The binder covers a helical surface of the outer membrane chaperone Skp from Petrotoga sp. 9PW.55.5.1, where leucines, isoleucines and tyrosines lie among glutamines and acidic side chains. The binder itself is a 70-residue miniprotein that meets this surface mainly through its third helix. All structures and binding outcomes here are computed, and none has been tested by experiment.

Target sequence: MYLLKKLVENYYKWKDLETLYQRDLQFYQGKISEMEQQFLDLQRSGATPEELQQNYQQIQARINQYDQALQIEYQQKMNQITNEVALKISQYAKDNGYDLILNEIGVIYFNPKWDITNDIIEYLNNEENKTN

Starting binder, the first working design: DKISKEEFKKIVEKMLKKKLKEKGKYSEELVEEGMREFERLMKKYDKPFSKLSSKWLAKHFVRRILQRIL

A model of the two together, with the target as the first chain:
Amino acid sequence: MYLLKKLVENYYKWKDLETLYQRDLQFYQGKISEMEQQFLDLQRSGATPEELQQNYQQIQARINQYDQALQIEYQQKMNQITNEVALKISQYAKDNGYDLILNEIGVIYFNPKWDITNDIIEYLNNEENKTN
Amino acid sequence: DKISKEEFKKIVEKMLKKKLKEKGKYSEELVEEGMREFERLMKKYDKPFSKLSSKWLAKHFVRRILQRIL
Repeated sequence: MYLLKKLVENYYKWKDLETLYQRDLQFYQGKISEMEQQFLDLQRSGATPEELQQNYQQIQARINQYDQALQIEYQQKMNQITNEVALKISQYAKDNGYDLILNEIGVIYFNPKWDITNDIIEYLNNEENKTN
Repeated sequence: DKISKEEFKKIVEKMLKKKLKEKGKYSEELVEEGMREFERLMKKYDKPFSKLSSKWLAKHFVRRILQRIL
């Protein structure tokens, strides 16, 4: 058996995706902060309520575009990694004579001697297995 | 506006509690685990928090937290 939570914490592709997601969040937050400053400048210059509402609607539309782009891309990448991991664990099982490999979901208890989490992490992070 | 890290933390915690309740998985232990994950994510976050973006940003933090604790 393997611990999925530990695998996600230590598999390089999930760690790389988390790093990329963190950087994209900071980039888009920076863009939103720029738009907020532009709104405040417009307000200080004496813009009409109508001009402020139009600017606010434009900001909300851009925020929605950022949200959609992030959600779609990162959900697709998460799904790709999940499917890849399933295939690689299946190959690991065949190569090592396992009849069955389970994660911890729905398992109340298992003996730690059945825990192959570190072996799977090492297999997935091995340079020879990264090209799949 | 800017908001403080502590104000942002409160927004994230409130949203996390709401999402856990919607999923039928609310417990104080999961909220505590989720807020530990929040602190881990915040260690690498170096941009100021803005009022306009804080709800949007909190939604993305909660999404990542839930992926880790569930």

## Step 1: Q67H

Binder Q67, in helix 3, has no steady contact with the target. Its substitution by histidine is predicted to be inconsequential, so glutamine stays. The ring reaches target W14 and M78, but added contact need not mean added affinity.

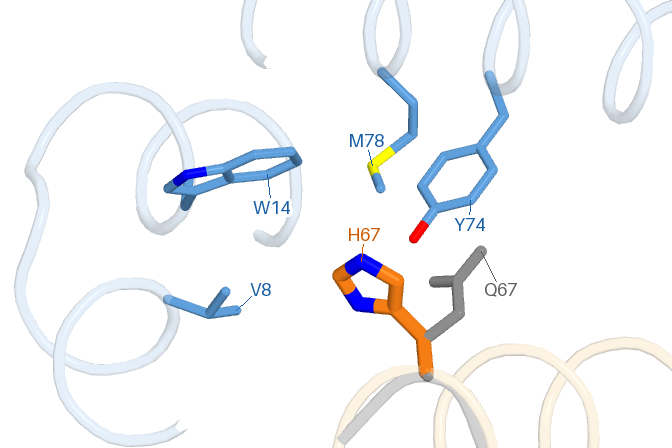
Q67H near target V8, W14, Y74 and M78, with the old side chain gray, the new one orange and target residues blue. In every panel, a dashed line is a polar contact in that particular model; the text follows the consensus of the predictions, so the two can differ.

## Step 2: R63K

Binder R63, a turn earlier, rests against target Q71. Versus the working design, the R63K variant is predicted to bind about equally well, and it is set aside. Lysine hydrogen-bonds to Q71, apparently trading one modest interaction for another.

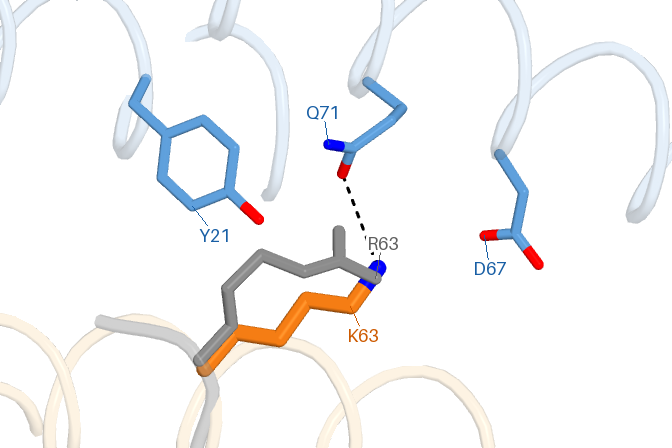
R63K with target Y21, D67 and Q71.

## Step 3: W56E

Binder W56, in helix 3, lies against target L25, Y28, Q29, I32, I63, D67 and L70. W56E makes the design bind far worse in the prediction, and tryptophan stays. The variant cannot be placed reliably on the target. Glutamate probably fails because it removes a broad nonpolar surface and brings negative charge to a hydrophobic patch beside target D67.

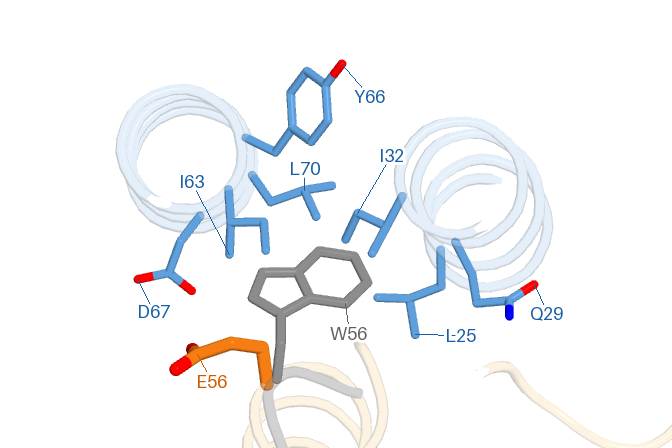
W56E laid onto the earlier design's pose, with target L25, I32, I63, D67 and L70.

## Step 4: L52V

Binder L52, early in helix 3, touches target I32, E36 and I59. L52V against the working design is a predicted tie, so leucine remains. The shorter valine keeps only E36, which suggests that leucine's extra reach contributes little.

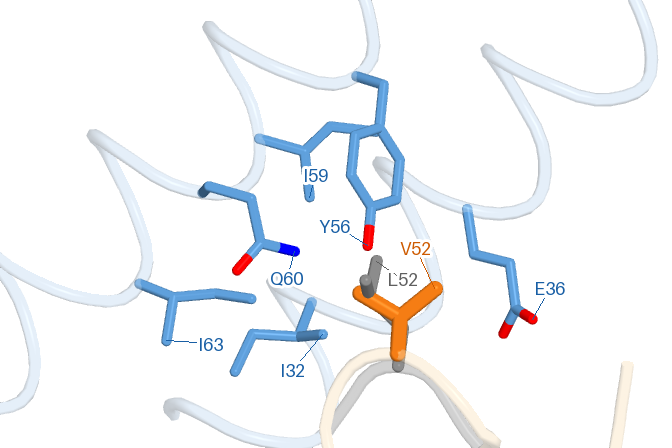
L52V with target I32, E36, I59 and I63.

## Step 5: H60F

Binder H60, midway along helix 3, hydrogen-bonds to target Y21 and D67 and nestles against Y21, L25 and L70. Judged against the working design, H60F confers diminished predicted binding and is dropped. No dependable bound arrangement emerges. Phenylalanine supplies a ring without histidine's nitrogens, so the loss of hydrogen bonding is a likely cause.

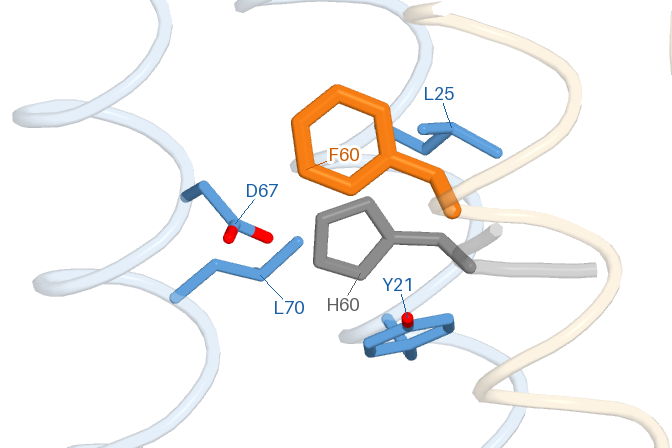
H60F with target Y21, L25, D67 and L70.

## Step 6: F61I

The neighboring binder residue, F61, leans on target L25. The computed verdict on F61I is neutral, and phenylalanine is retained. Isoleucine makes no lasting contact, and binder H60 loses target Y21, while binder Y45 and S53 pick up target Q29. These shifts may offset one another.

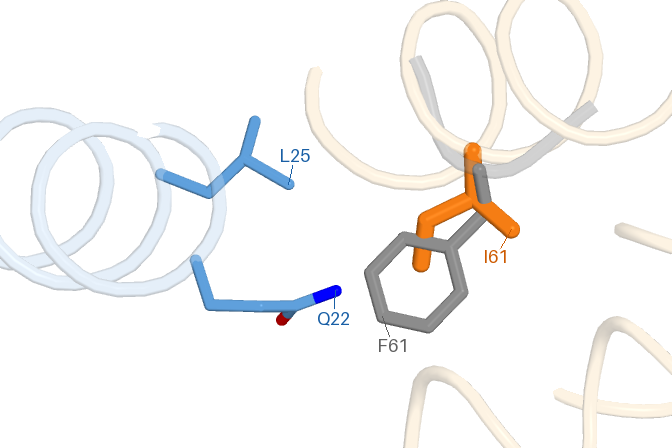
F61I with target Q22 and L25.

## Step 7: K59E

Binder K59, in helix 3, forms a salt bridge with target D67. Compared with the working design, K59E is expected to be about as good a binder, and lysine stays. The bridge disappears, and glutamate finds no steady partner. Salt bridges open to water often contribute little, which may explain why even charge reversal is tolerated.

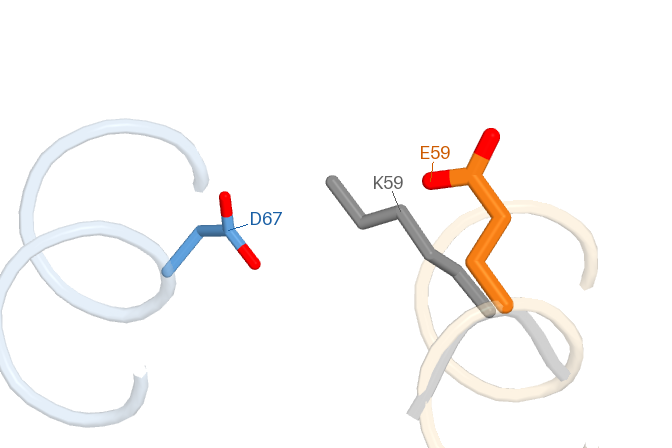
K59E with target D67.

## Step 8: Y45F

Binder Y45, in the loop before helix 3, touches target Q26. Y45F is predicted to make the design bind better, and it enters the working design. Phenylalanine contacts target L25 and Q29 as well as Q26, and binder L52 gains a backbone hydrogen bond to target E36. Without its hydroxyl, the ring may settle more easily against the target helix.

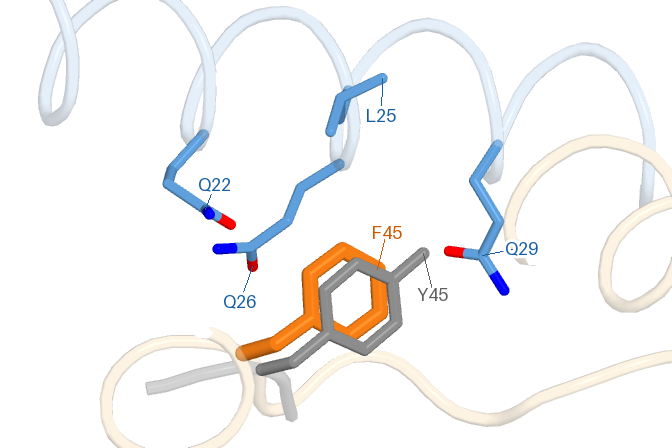
Y45F with target Q22, L25, Q26 and Q29.

## Step 9: W56F

Binder W56 now sits against target L25, Y28, Q29, I32, I63 and L70. Between W56F and the working design, the predicted advantage goes to the variant, which is carried forward. Phenylalanine exchanges target Q29 and L70 for Y66 and D67, and binder H60 regains its packing against target Y21. A hydrophobic side chain smaller than tryptophan seems to fit this patch more comfortably.

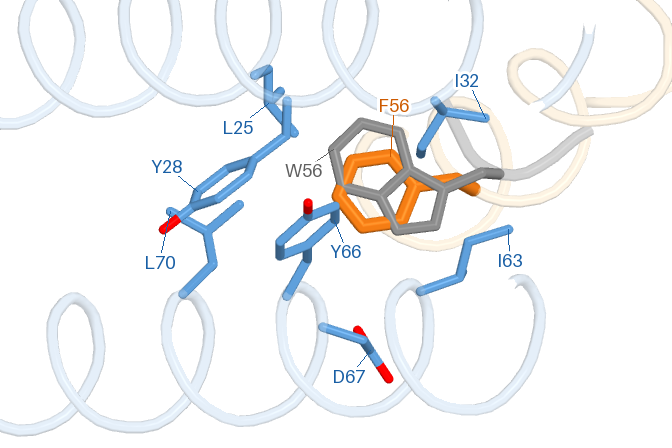
W56F with target L25, Y28, I32, I63, Y66 and D67.

## Step 10: L57N

Binder L57, next along the helix, covers target L25 and Q29. Relative to the working design, L57N confers greatly diminished binding in the model and is discarded. The variant has no trustworthy placement on the target. A polar amide is probably a poor partner for target L25, and asparagine may also destabilize the binder's helix.

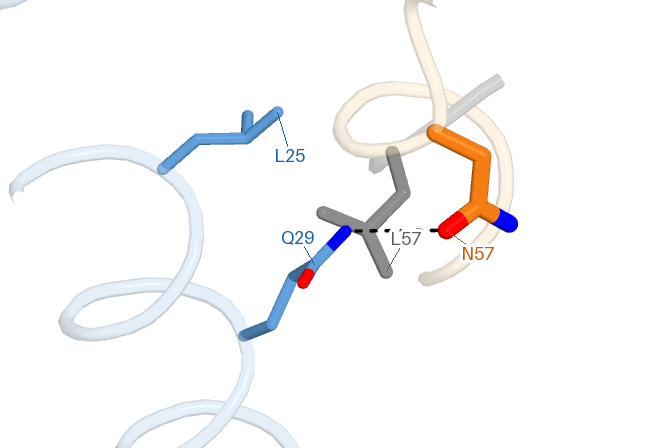
L57N with target L25 and Q29.

## Step 11: S53Q

Binder S53, near the start of helix 3, contacts target I32. S53Q is computed to be beneficial and joins Y45F and W56F in the working design. Glutamine keeps I32, lies along target Q29, and hydrogen-bonds to the Q29 backbone and to target S33. Its length plausibly lets it reach polar partners while also adding packing.

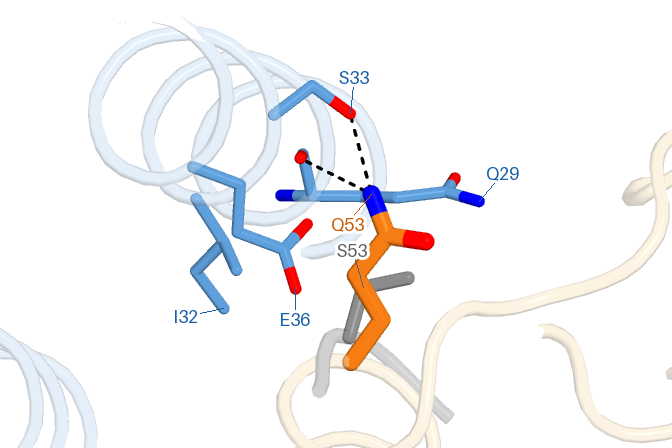
S53Q with target Q29, I32, S33 and E36.

## Step 12: R63N

Binder R63 now forms a salt bridge with target D67 and both touches and hydrogen-bonds to target Q71. Versus the working design, R63N is modeled as a roughly equal binder, so arginine remains. Asparagine only grazes target Y21 and Q71, suggesting that arginine's interactions here are dispensable.

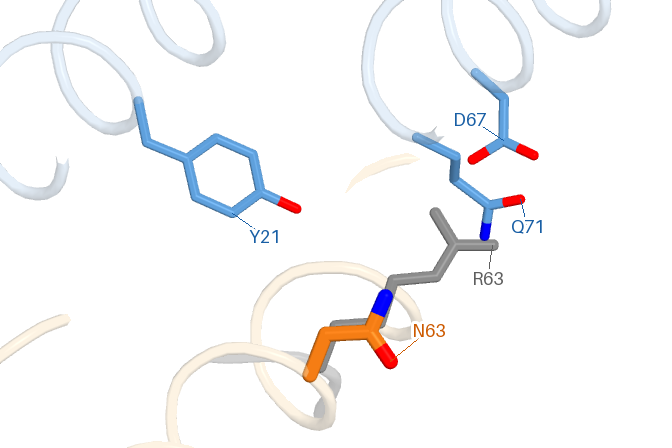
R63N with target Y21, D67 and Q71.

## Step 13: R64K

Binder R64, also in helix 3, makes a salt bridge with target E18, hydrogen-bonds to Q22 and stretches across Y21, Q22 and L25. R64K is expected to make the design bind worse and is not kept. Of those partners, lysine retains only Y21. Positive charge alone appears insufficient: arginine's flat guanidinium group can pack and donate hydrogen bonds at the same time.

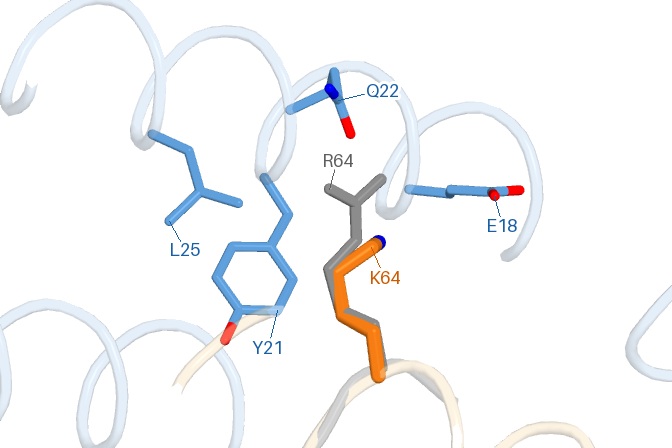
R64K with target E18, Y21, Q22 and L25.

## Step 14: F45R

In the binder's loop, F45 now rests on target Q22, Q26 and Q29. With F45R, the predicted advantage goes to the working design, which stands. Arginine hydrogen-bonds to Q22 and Q29 but lacks the ring's packing, and binder K44 and R64 lose hydrogen bonds to the target. Even among glutamines, a nonpolar ring seems to be worth more than new polar contacts.

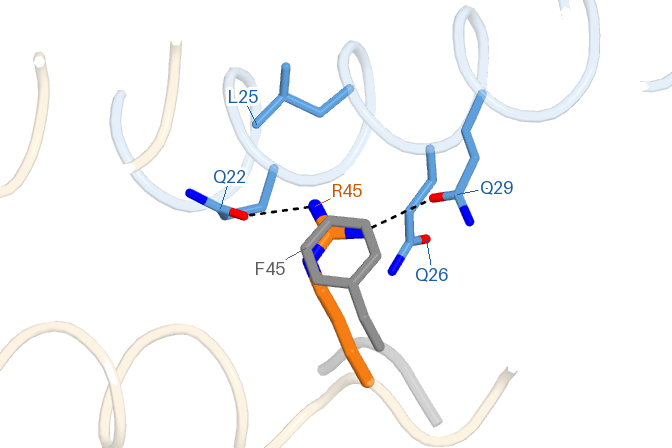
F45R with target Q22, L25, Q26 and Q29.

## Step 15: F56L

Binder F56 contacts target L25, Y28, I32, I63, Y66, D67 and L70. Judged against the working design, F56L confers no appreciable change in predicted binding, and phenylalanine stays. Leucine keeps only I32, Y66 and D67. The position thus appears to need a hydrophobic group of moderate size, which does not have to be aromatic.

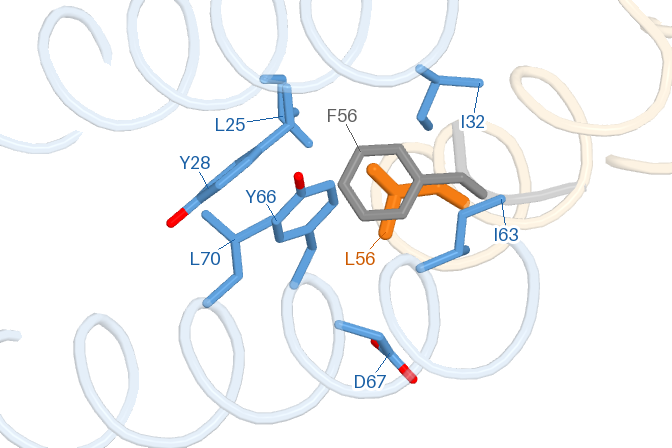
F56L with target L25, Y28, I32, I63, Y66, D67 and L70.

## Step 16: R63M

Binder R63 still pairs with target D67 and engages Q71. The R63M substitution is predicted to be inconsequential and is left out. Methionine lies against Q71 with neither the salt bridge nor the hydrogen bond, again implying that charge matters little at this position.

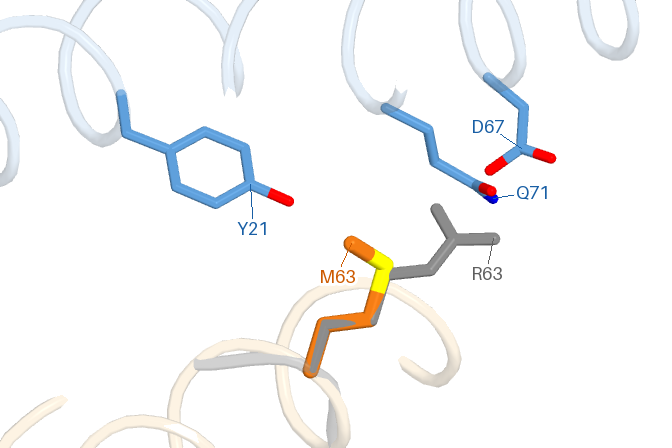
R63M with target Y21, D67 and Q71.

## What this target wants from a binder

The best design overall carries Y45F, S53Q and W56F. It is predicted to bind far better than the starting binder, and its interface is modeled with confidence.

Final sequence: DKISKEEFKKIVEKMLKKKLKEKGKYSEELVEEGMREFERLMKKFDKPFSKLQSKFLAKHFVRRILQRIL

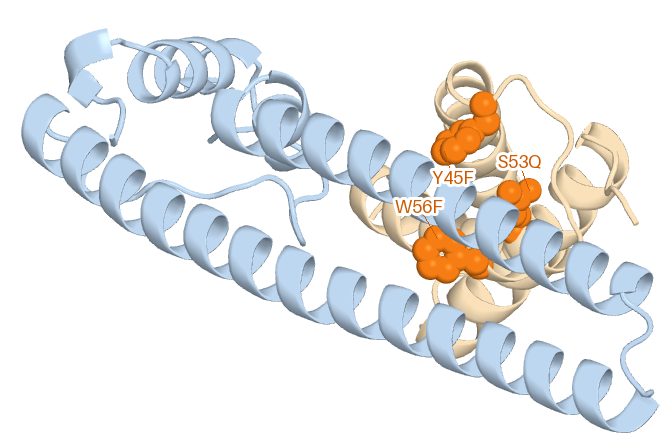
The whole final complex, with the target pale blue, the binder pale orange and the side chains that differ from the start as orange spheres.

The predictions favor a hydrophobic center on the binder's third helix. Phenylalanine or leucine at position 56 suits the patch around target I32 and Y66, and leucine at 57 covers target L25. In the binder's loop, phenylalanine at 45 is preferred to tyrosine or arginine for lying against target Q22, Q26 and Q29.

Around that center, the models favor polar side chains that both pack and hydrogen-bond: binder Q53 toward target Q29 and S33, binder H60 toward target Y21 and D67, and binder R64 toward target E18 and Q22. Binder positions 52, 59, 61, 63 and 67 tolerate the substitutions tried, even where a salt bridge is lost.

The changes to avoid in the binder, according to these predictions, are above all a charged or polar residue in the hydrophobic center, as with glutamate at 56 or asparagine at 57. Phenylalanine at 60, lysine at 64 and arginine at 45 are also expected to weaken binding.